The binder covers an exposed strand of its target, the bacterial large ribosomal subunit protein uL18, along with the side of a neighboring helix. This surface offers backbone hydrogen bonds, nonpolar side chains and several lysines.

Target sequence: MTNNNEKLLRRKNRVRSKISGTNNRPRLSVFRSNTRLEVQLINDETSKTLLALTDDKSIKKTKTEKATDLGKIFAEKSIKAGYKSIVFDRRGNKYHGRIKAFADSARSSGLIF

Starting nanobody sequence: QVQLQESGGGSVQAGGSLKLSCAASGRTSSINTMGWFRQAPGQDREFVATILRGGSTNYADSVKGRFTISRDNAKNTGYLQMNSLKPEDTAVYYCAADKYAIRGINDVLDYWGQGTQVTVSS

The two are predicted to dock like this:
């Protein structure tokens, strides 16, 4: 019998591997570092990056304000490209802080997830 | 507030080369992404290549190894070197630009040129 840590790790790996996007409902993946937020829209069927944006380091705004701005701009461009419905992949980040600011802004701007 | 003008299009035989240029004017300090798209008769506009201000590039699979995107930030000019041209490369080629660092195959860039015709005969 595998120990609890191995079972938990296998469960987490299965959950992450189930987050997949298609052309009709692509995967919105968010990468967060201490200095920036990067977001990508991915068609996992073709392994194509449909759209990717990074916040603008040169703008004198808080990280949360930049995340809100990025959410609006990303949503507008995604919808312009024909992708209104997406699958949100937080990549293990909690739904909090900059991730929440980005996601709430994107939803308010018309993305469905 | 950014204007783009393509040049360098023309006719060439299959296997030949062309170099396209895209001169930007206006508020060019705001440009992060420059890119090339193309549209053949009766088809949707398709992604060819992008280059970011920092030099990062992305290419459509159909042109990898044959086309090279570059830019001269001091001249506010982007370039597309097209080698080993095929009749399937025949299209109007559009330069595009955006103030955001944008990657991906979709034509969501804010600024567009008028296009330049490239014709590749067999």
């Amino acid at each position: 019998m595998t120990n609890n840590n191995e079972k938990l790790l296998r469960r987490k790996n299965r959950v992450r591997s189930k987050i997949s996007g298609t052309n009709n409902r692509p995967r919105l993946s968010v990468f967060r570092s201490n200095t920036r937020l990067e977001v990508q829209l991915i068609n996992d069927e073709t392994s194509k990056t449909l759209l990717a944006l990074t916040d603008d380091k040169s703008i004198k705004k808080t990280k949360t304000e930049k995340a809100t701005d990025l959410g609006k701009i990303f949503a507008e461009k995604s919808i312009k490209a024909g992708y209104k419905s997406i699958v949100f992949d937080r990549r293990g980040n909690k739904y909090h802080g900059r991730i929440k600011a980005f996601a709430d802004s994107a939803r308010s701007s018309g993305l469905i997830f | 507030q950014v204007q783009l003008q393509e040049s360098g299009g023309g006719s060439v035989q299959a296997g030949g080369s062309l170099k396209l240029s895209c001169a930007a004017s206006g508020r060019t300090s705001s440009i992060n992404t420059m890119g090339w798209f193309r549209q053949a008769p009766g088809q949707d506009r398709e992604f060819v290549a992008t280059i970011l201000r920092g030099g990062s590039t992305n290419y459509a699979d159909s042109v990898k190894g044959r086309f090279t995107i570059s830019r001269d930030n001091a001249k506010n000019t982007g370039y597309l070197q097209m080698n080993s041209l095929k009749p399937e490369d025949t299209a109007v080629y559009y330069c595009a630009a955006d103030k955001y660092a944008i990657r991906g195959i979709n034509d969501v860039l804010d600024y567009w040129g008028q296009g330049t015709q490239v014709t590749v005969s067999s």

All structures and binding outcomes here are computed predictions, not measurements. Numbering runs sequentially along each chain, without an antibody scheme.

The binder's CDR3 loop, including positions 98 to 110, supplies most contacts. Its Arg103 pairs backbone to backbone with target Ala52, as Ile105 does with target Thr49 and Leu50. Tyr100, Ile102, Asn106 and Val108 rest against the helix, while Asp98 and Asp110 form salt bridges with target Lys77. Each mutant is compared with the baseline, the best design so far.

Does binding rise after Y100N, A101L and I102A? No, it is predicted to fall sharply. Leu101 gains a backbone hydrogen bond with target Thr54, but Ala102 loses isoleucine's packing against target Leu53 and Lys77, and Asn106 and Val108 lose their packing on the helix. Reduced nonpolar contact may outweigh the new bond.

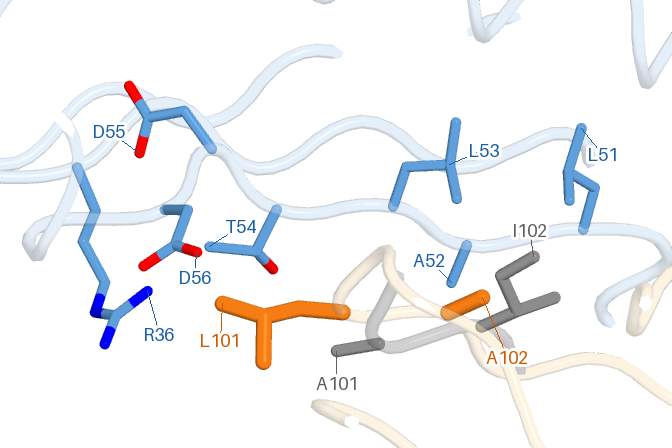
A101L and I102A near target Leu53, Thr54 and Asp56, with old side chains gray, new ones orange and target residues blue. In every panel, a dashed line is a polar contact in that particular model; a bond that most other predictions lack is treated as absent in the text.

Do R103L, G104S and D107Q make the nanobody a weaker binder? Yes, much weaker in the prediction. In the baseline, Arg103 pairs with target Ala52, Gly104 skims the strand and Asp107 has no lasting contact. The mutant cannot be placed reliably, so its contacts offer no explanation.

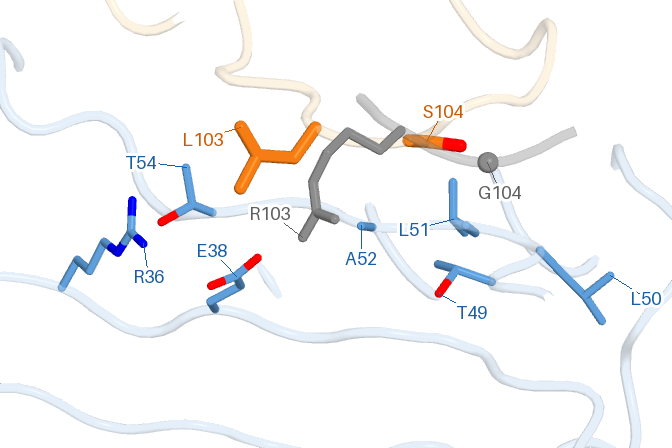
R103L and G104S beside target Glu38, Thr49, Leu50, Leu51 and Ala52.

Can you tell whether G104I weakens binding? Yes, predicted binding is weaker. Where glycine only brushes the strand, isoleucine presses against target Leu51, and neighboring Ile105 loses its backbone hydrogen bond with target Thr49. A branched side chain here probably disturbs the backbone shape needed for pairing.

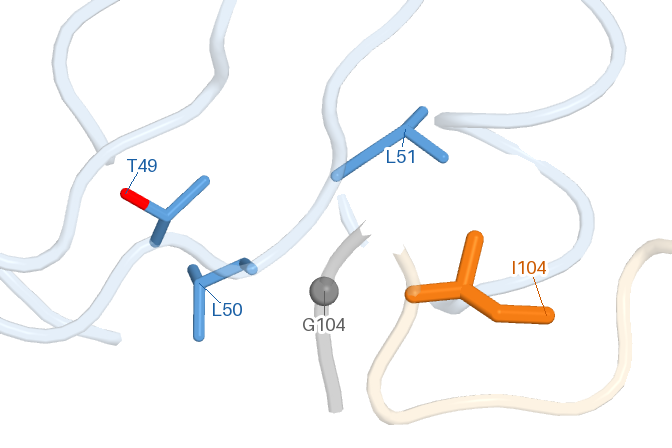
G104I beside target Thr49, Leu50 and Leu51.

Is binding stronger after D98R and Y100V? No, the computed binding drops steeply. Baseline Asp98 pairs with target Lys77, and Tyr100 lies against target Ile73. No dependable pose emerges for the mutant; charge repulsion and loss of the aromatic ring are both plausible causes.

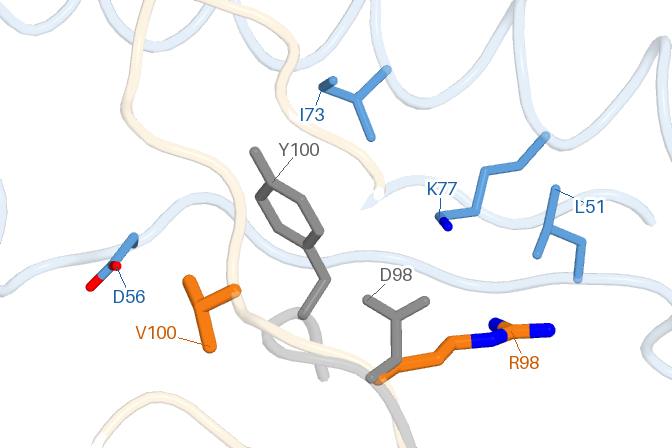
D98R and Y100V, laid onto the baseline's pose, near target Ile73 and Lys77.

Do K99S, I105E and L109F weaken the binder? No, predicted binding is about the same, and the baseline stays. Glu105 gives up isoleucine's backbone bonds to target Thr49 and Leu50 and its packing on the latter. Ser99 now grazes target Asp56, Phe109 brushes target Lys80 as leucine does, and Tyr100 gains contact with target Leu70. Gains may offset losses.

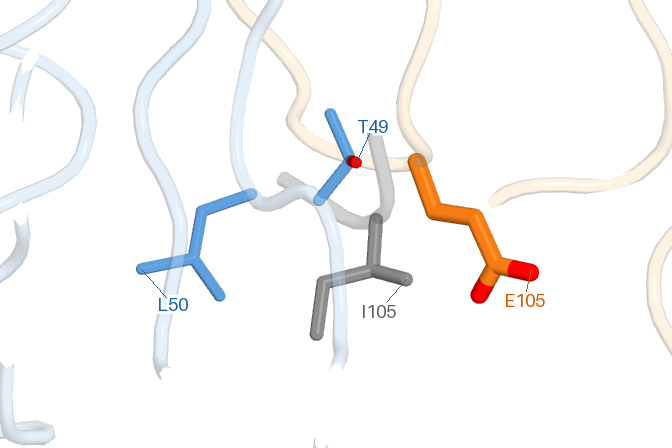
I105E beside target Thr49 and Leu50.

Would you expect I102D, R103F and V108W to weaken binding? They do, greatly, in the prediction. Baseline Ile102 sits against target Leu53 and Lys77, Arg103 against target Ala52, and Val108 against target Lys77 and Ala81. The mutant has no trustworthy placement. Burying a charge at 102 or crowding the helix with tryptophan could each be costly.

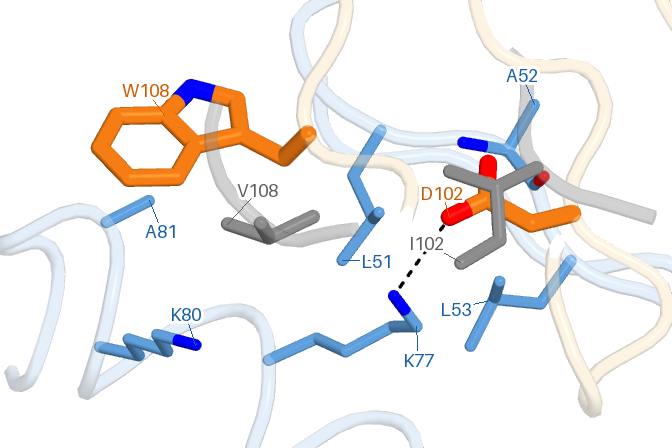
V108W and I102D near target Leu53, Lys77, Lys80 and Ala81.

Does binding improve with D98V, Y100K and G104N? No, modelled binding falls a long way. The mutations remove an acid that pairs with target Lys77, replace the ring on target Ile73 with a positive charge, and add a side chain beside the strand. With the new pose uncertain, none can be singled out.

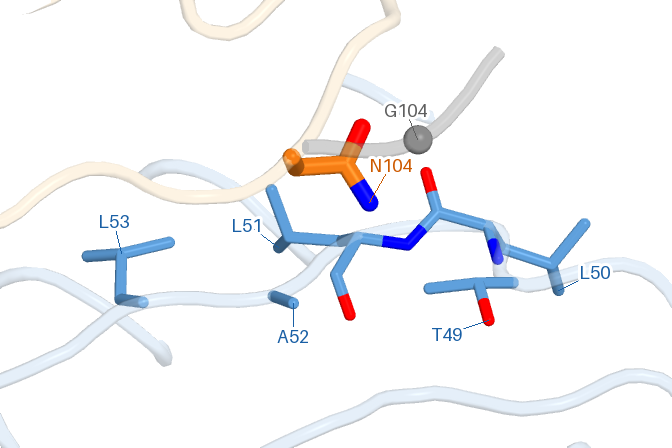
G104N, laid onto the baseline's pose, along target Thr49 to Leu53.

Do N32H, S56K and I102L make a weaker binder? No, a stronger one is predicted, and this mutant becomes the baseline. Leu102 keeps isoleucine's contacts with target Leu53 and Lys77 and also reaches target Leu51. Binder His32 newly grazes target Asp56, while binder position 56 stays out of contact. Ala101 gains a backbone bond with target Thr54, and the Asn106 side chain loses its bond to target Leu50. Leucine's branching may fit better between strand and helix, though its effect is not isolated.

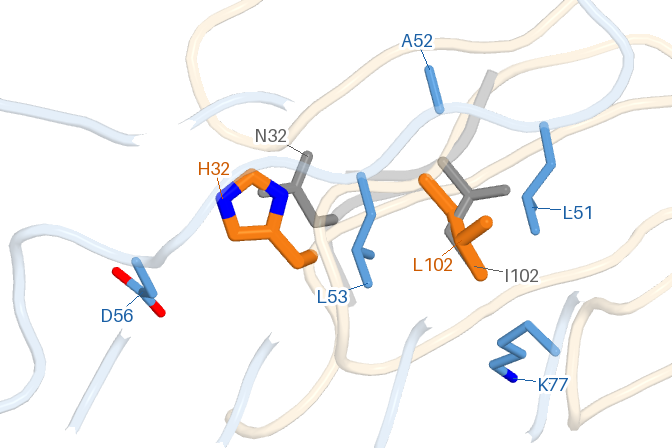
I102L and N32H with target Leu51, Leu53, Asp56 and Lys77.

Can you tell whether A101T, L102R and R103M weaken binding? Yes, the predicted loss is large. Baseline Ala101 and Arg103 bond to the target's strand, with Leu102 tucked between them, and Arg103 also forms a salt bridge with target Glu38. The mutant's position is unresolved, but placing a charge among leucines and removing that bridge are likely penalties.

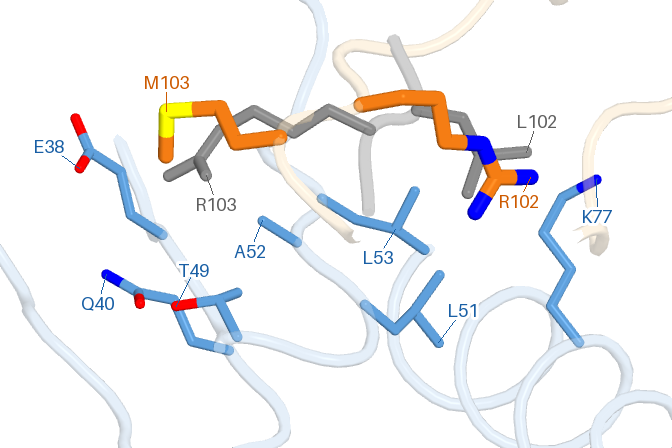
L102R and R103M near target Glu38, Leu51, Ala52 and Leu53.

Does binding rise after R53F, Y100F and A101Q? No, it is computed to fall sharply. Phe100 keeps tyrosine's contact with target Ile73 and adds target Leu53, while binder position 53 loses a faint contact with target Asp56. Gln101 lacks alanine's backbone bond to target Thr54, and Ile105 loses its bonds to target Thr49 and Leu50. Extra packing apparently cannot make up for frayed strand pairing.

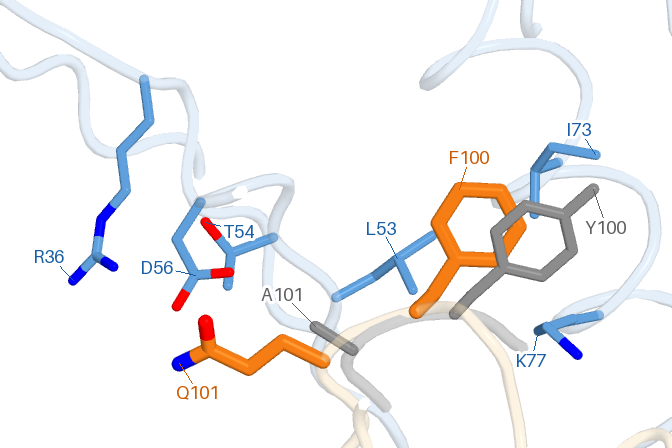
Y100F and A101Q near target Arg36, Leu53, Thr54 and Ile73.

Do G104S, I105L and V108Y weaken the binder? Yes, predicted binding is far weaker. In the baseline, Gly104 and Ile105 follow the strand, and Val108 nestles against target Lys77, Lys80 and Ala81. Added bulk at 104 or 108 may spoil this fit, but there is no reliable mutant pose to confirm it.

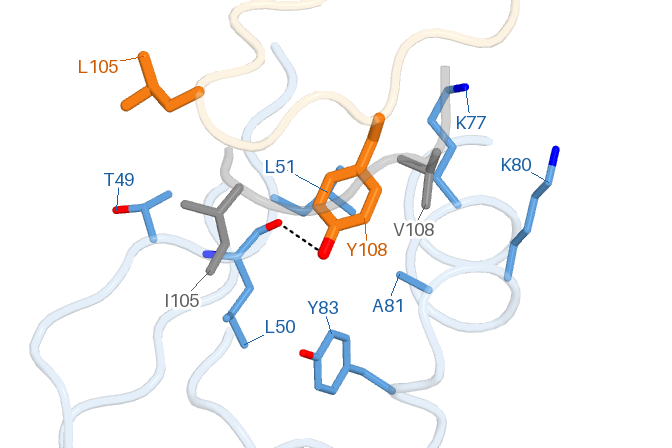
V108Y and I105L near target Thr49, Leu50, Lys77 and Ala81.

Would you expect S30R and N106A to weaken binding? It is predicted to be stronger, in fact, and both mutations join the baseline. Ala106 keeps the backbone bond that asparagine makes with target Leu50 but gives up packing on target Ala81. Binder position 30 has no stable contact before or after. Ile105 gains contact with target Lys48, while Ala101 loses its bond to target Thr54. These exchanges do not clearly explain the gain.

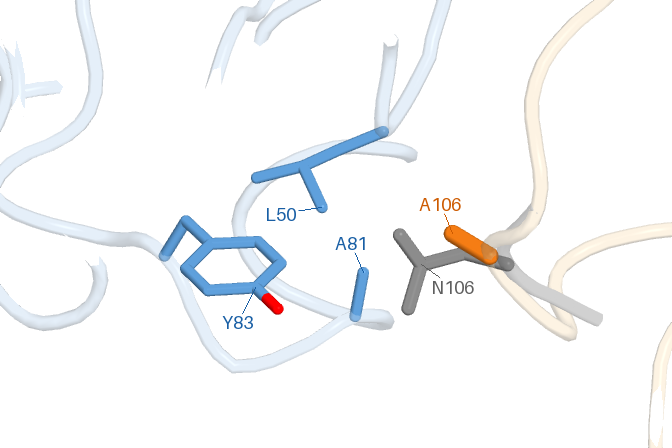
N106A near target Leu50, Ala81 and Tyr83.

Does binding increase with G54N? No, it stays about level in the prediction, and the baseline is kept. Neither glycine nor asparagine at this binder CDR2 position holds a target contact, which probably explains the indifference.

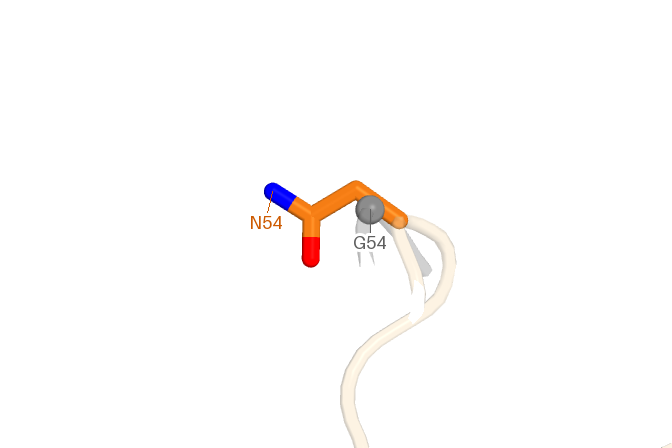
G54N, with no target residue close enough to be drawn.

Does L109Y make the nanobody a weaker binder? No, a stronger one is predicted, and Tyr109 is carried forward. Like leucine, tyrosine only grazes target Lys80, so the effect may be indirect. Tyr100 gains packing on target Lys77, Asp107 settles against target Ala81, and Ala101 regains its bond to target Thr54. Meanwhile, salt bridges from binder Asp61 to target Lys48 and from Arg103 to target Glu38 disappear, as does Ile105's bond to target Thr49.

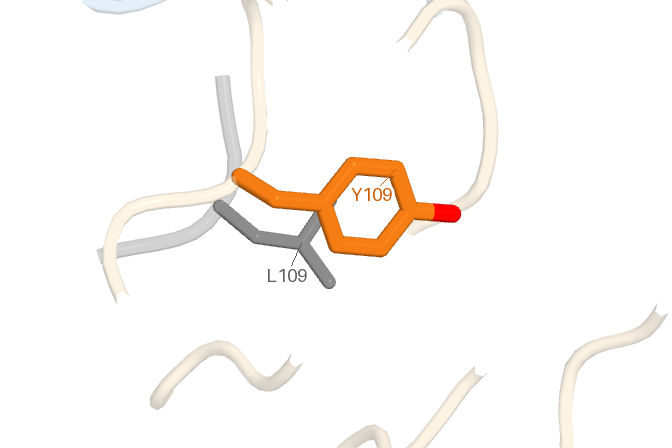
L109Y, with no target residue near enough to be drawn.

Can you tell whether R103Y and D107L weaken binding? Yes, computed binding is much weaker. Tyr103 lies against target Thr49 and Ala52 but lacks arginine's backbone bond to the latter. Leu107 loses aspartate's packing on target Ala81. Val108 gains helix contacts, yet both it and Leu102 let go of target Leu51, suggesting a loop less well seated on the strand.

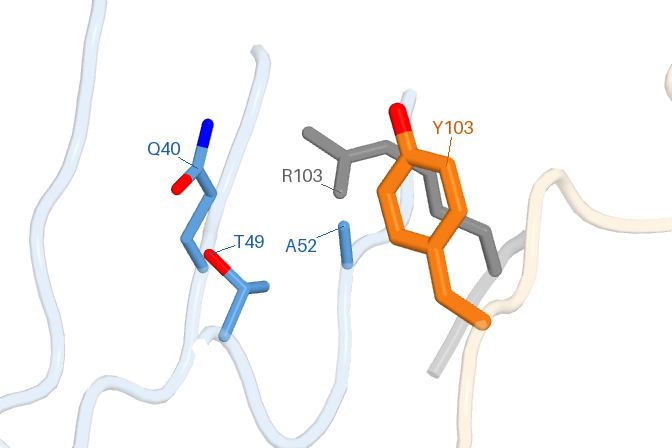
R103Y beside target Gln40, Thr49 and Ala52.

Does binding rise after R103F and D107V? No, it is predicted to fall. Phe103 keeps the backbone bond to target Ala52 without arginine's packing, and Val107 leaves target Ala81. Backbone bonds to target Thr49 and Leu50 return, as does the bridge to target Lys48, but the bond to target Thr54 and packing on target Leu51 are lost. Better strand pairing may explain why the predicted drop is smaller than with R103Y and D107L.

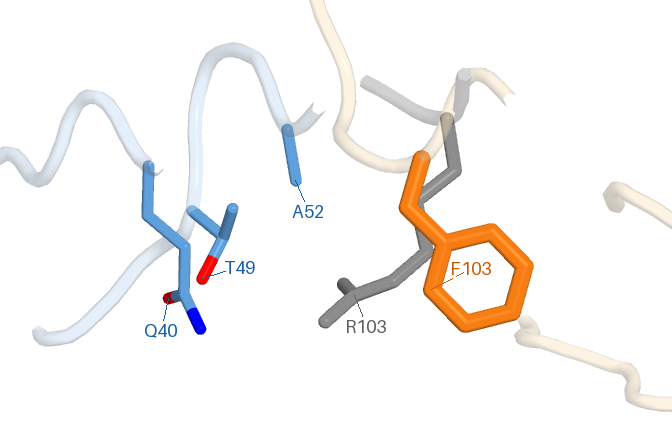
R103F beside target Gln40, Thr49 and Ala52.

The best design carries S30R, N32H, S56K, I102L, N106A and L109Y. It is predicted to bind far better than the starting nanobody, with a confidently modelled interface.

Final sequence: QVQLQESGGGSVQAGGSLKLSCAASGRTSRIHTMGWFRQAPGQDREFVATILRGGKTNYADSVKGRFTISRDNAKNTGYLQMNSLKPEDTAVYYCAADKYALRGIADVYDYWGQGTQVTVSS

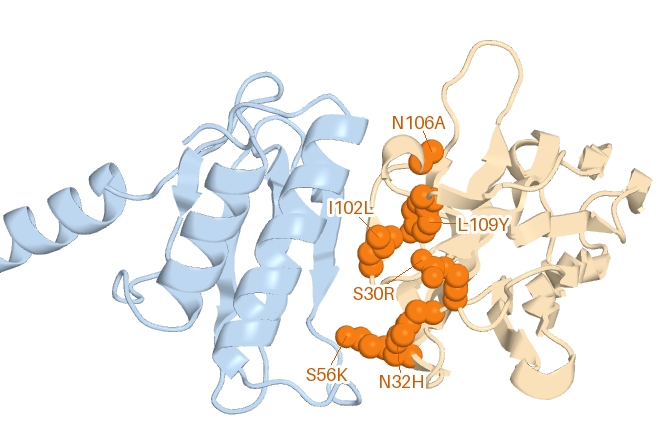
The whole final complex, with the target pale blue, the binder pale orange and side chains that differ from the start as orange spheres.

The predictions favor a CDR3 that pairs with the target's strand while packing against its helix. Binder Ala101, Arg103 and Ile105 bond through their backbones to target Thr54, Ala52 and Leu50, respectively. Leucine at 102 fits among target Leu51, Leu53 and Lys77, supported by aromatic Tyr100 on target Ile73 and compact Val108 on target Leu51. Acids at 98 and 110 complement target Lys77, with Asp110 also reaching target Lys80, and Asp107 rests on target Ala81. Tyrosine is favored at 109 despite little direct contact, and a small side chain suffices at 106.

The predictions disfavor isoleucine in place of Gly104. Less certainly, because these mutations come in groups, they also argue against enlarging 101 or 108, making 102 tiny or charged, and replacing Asp98, Tyr100, Arg103 or Asp107.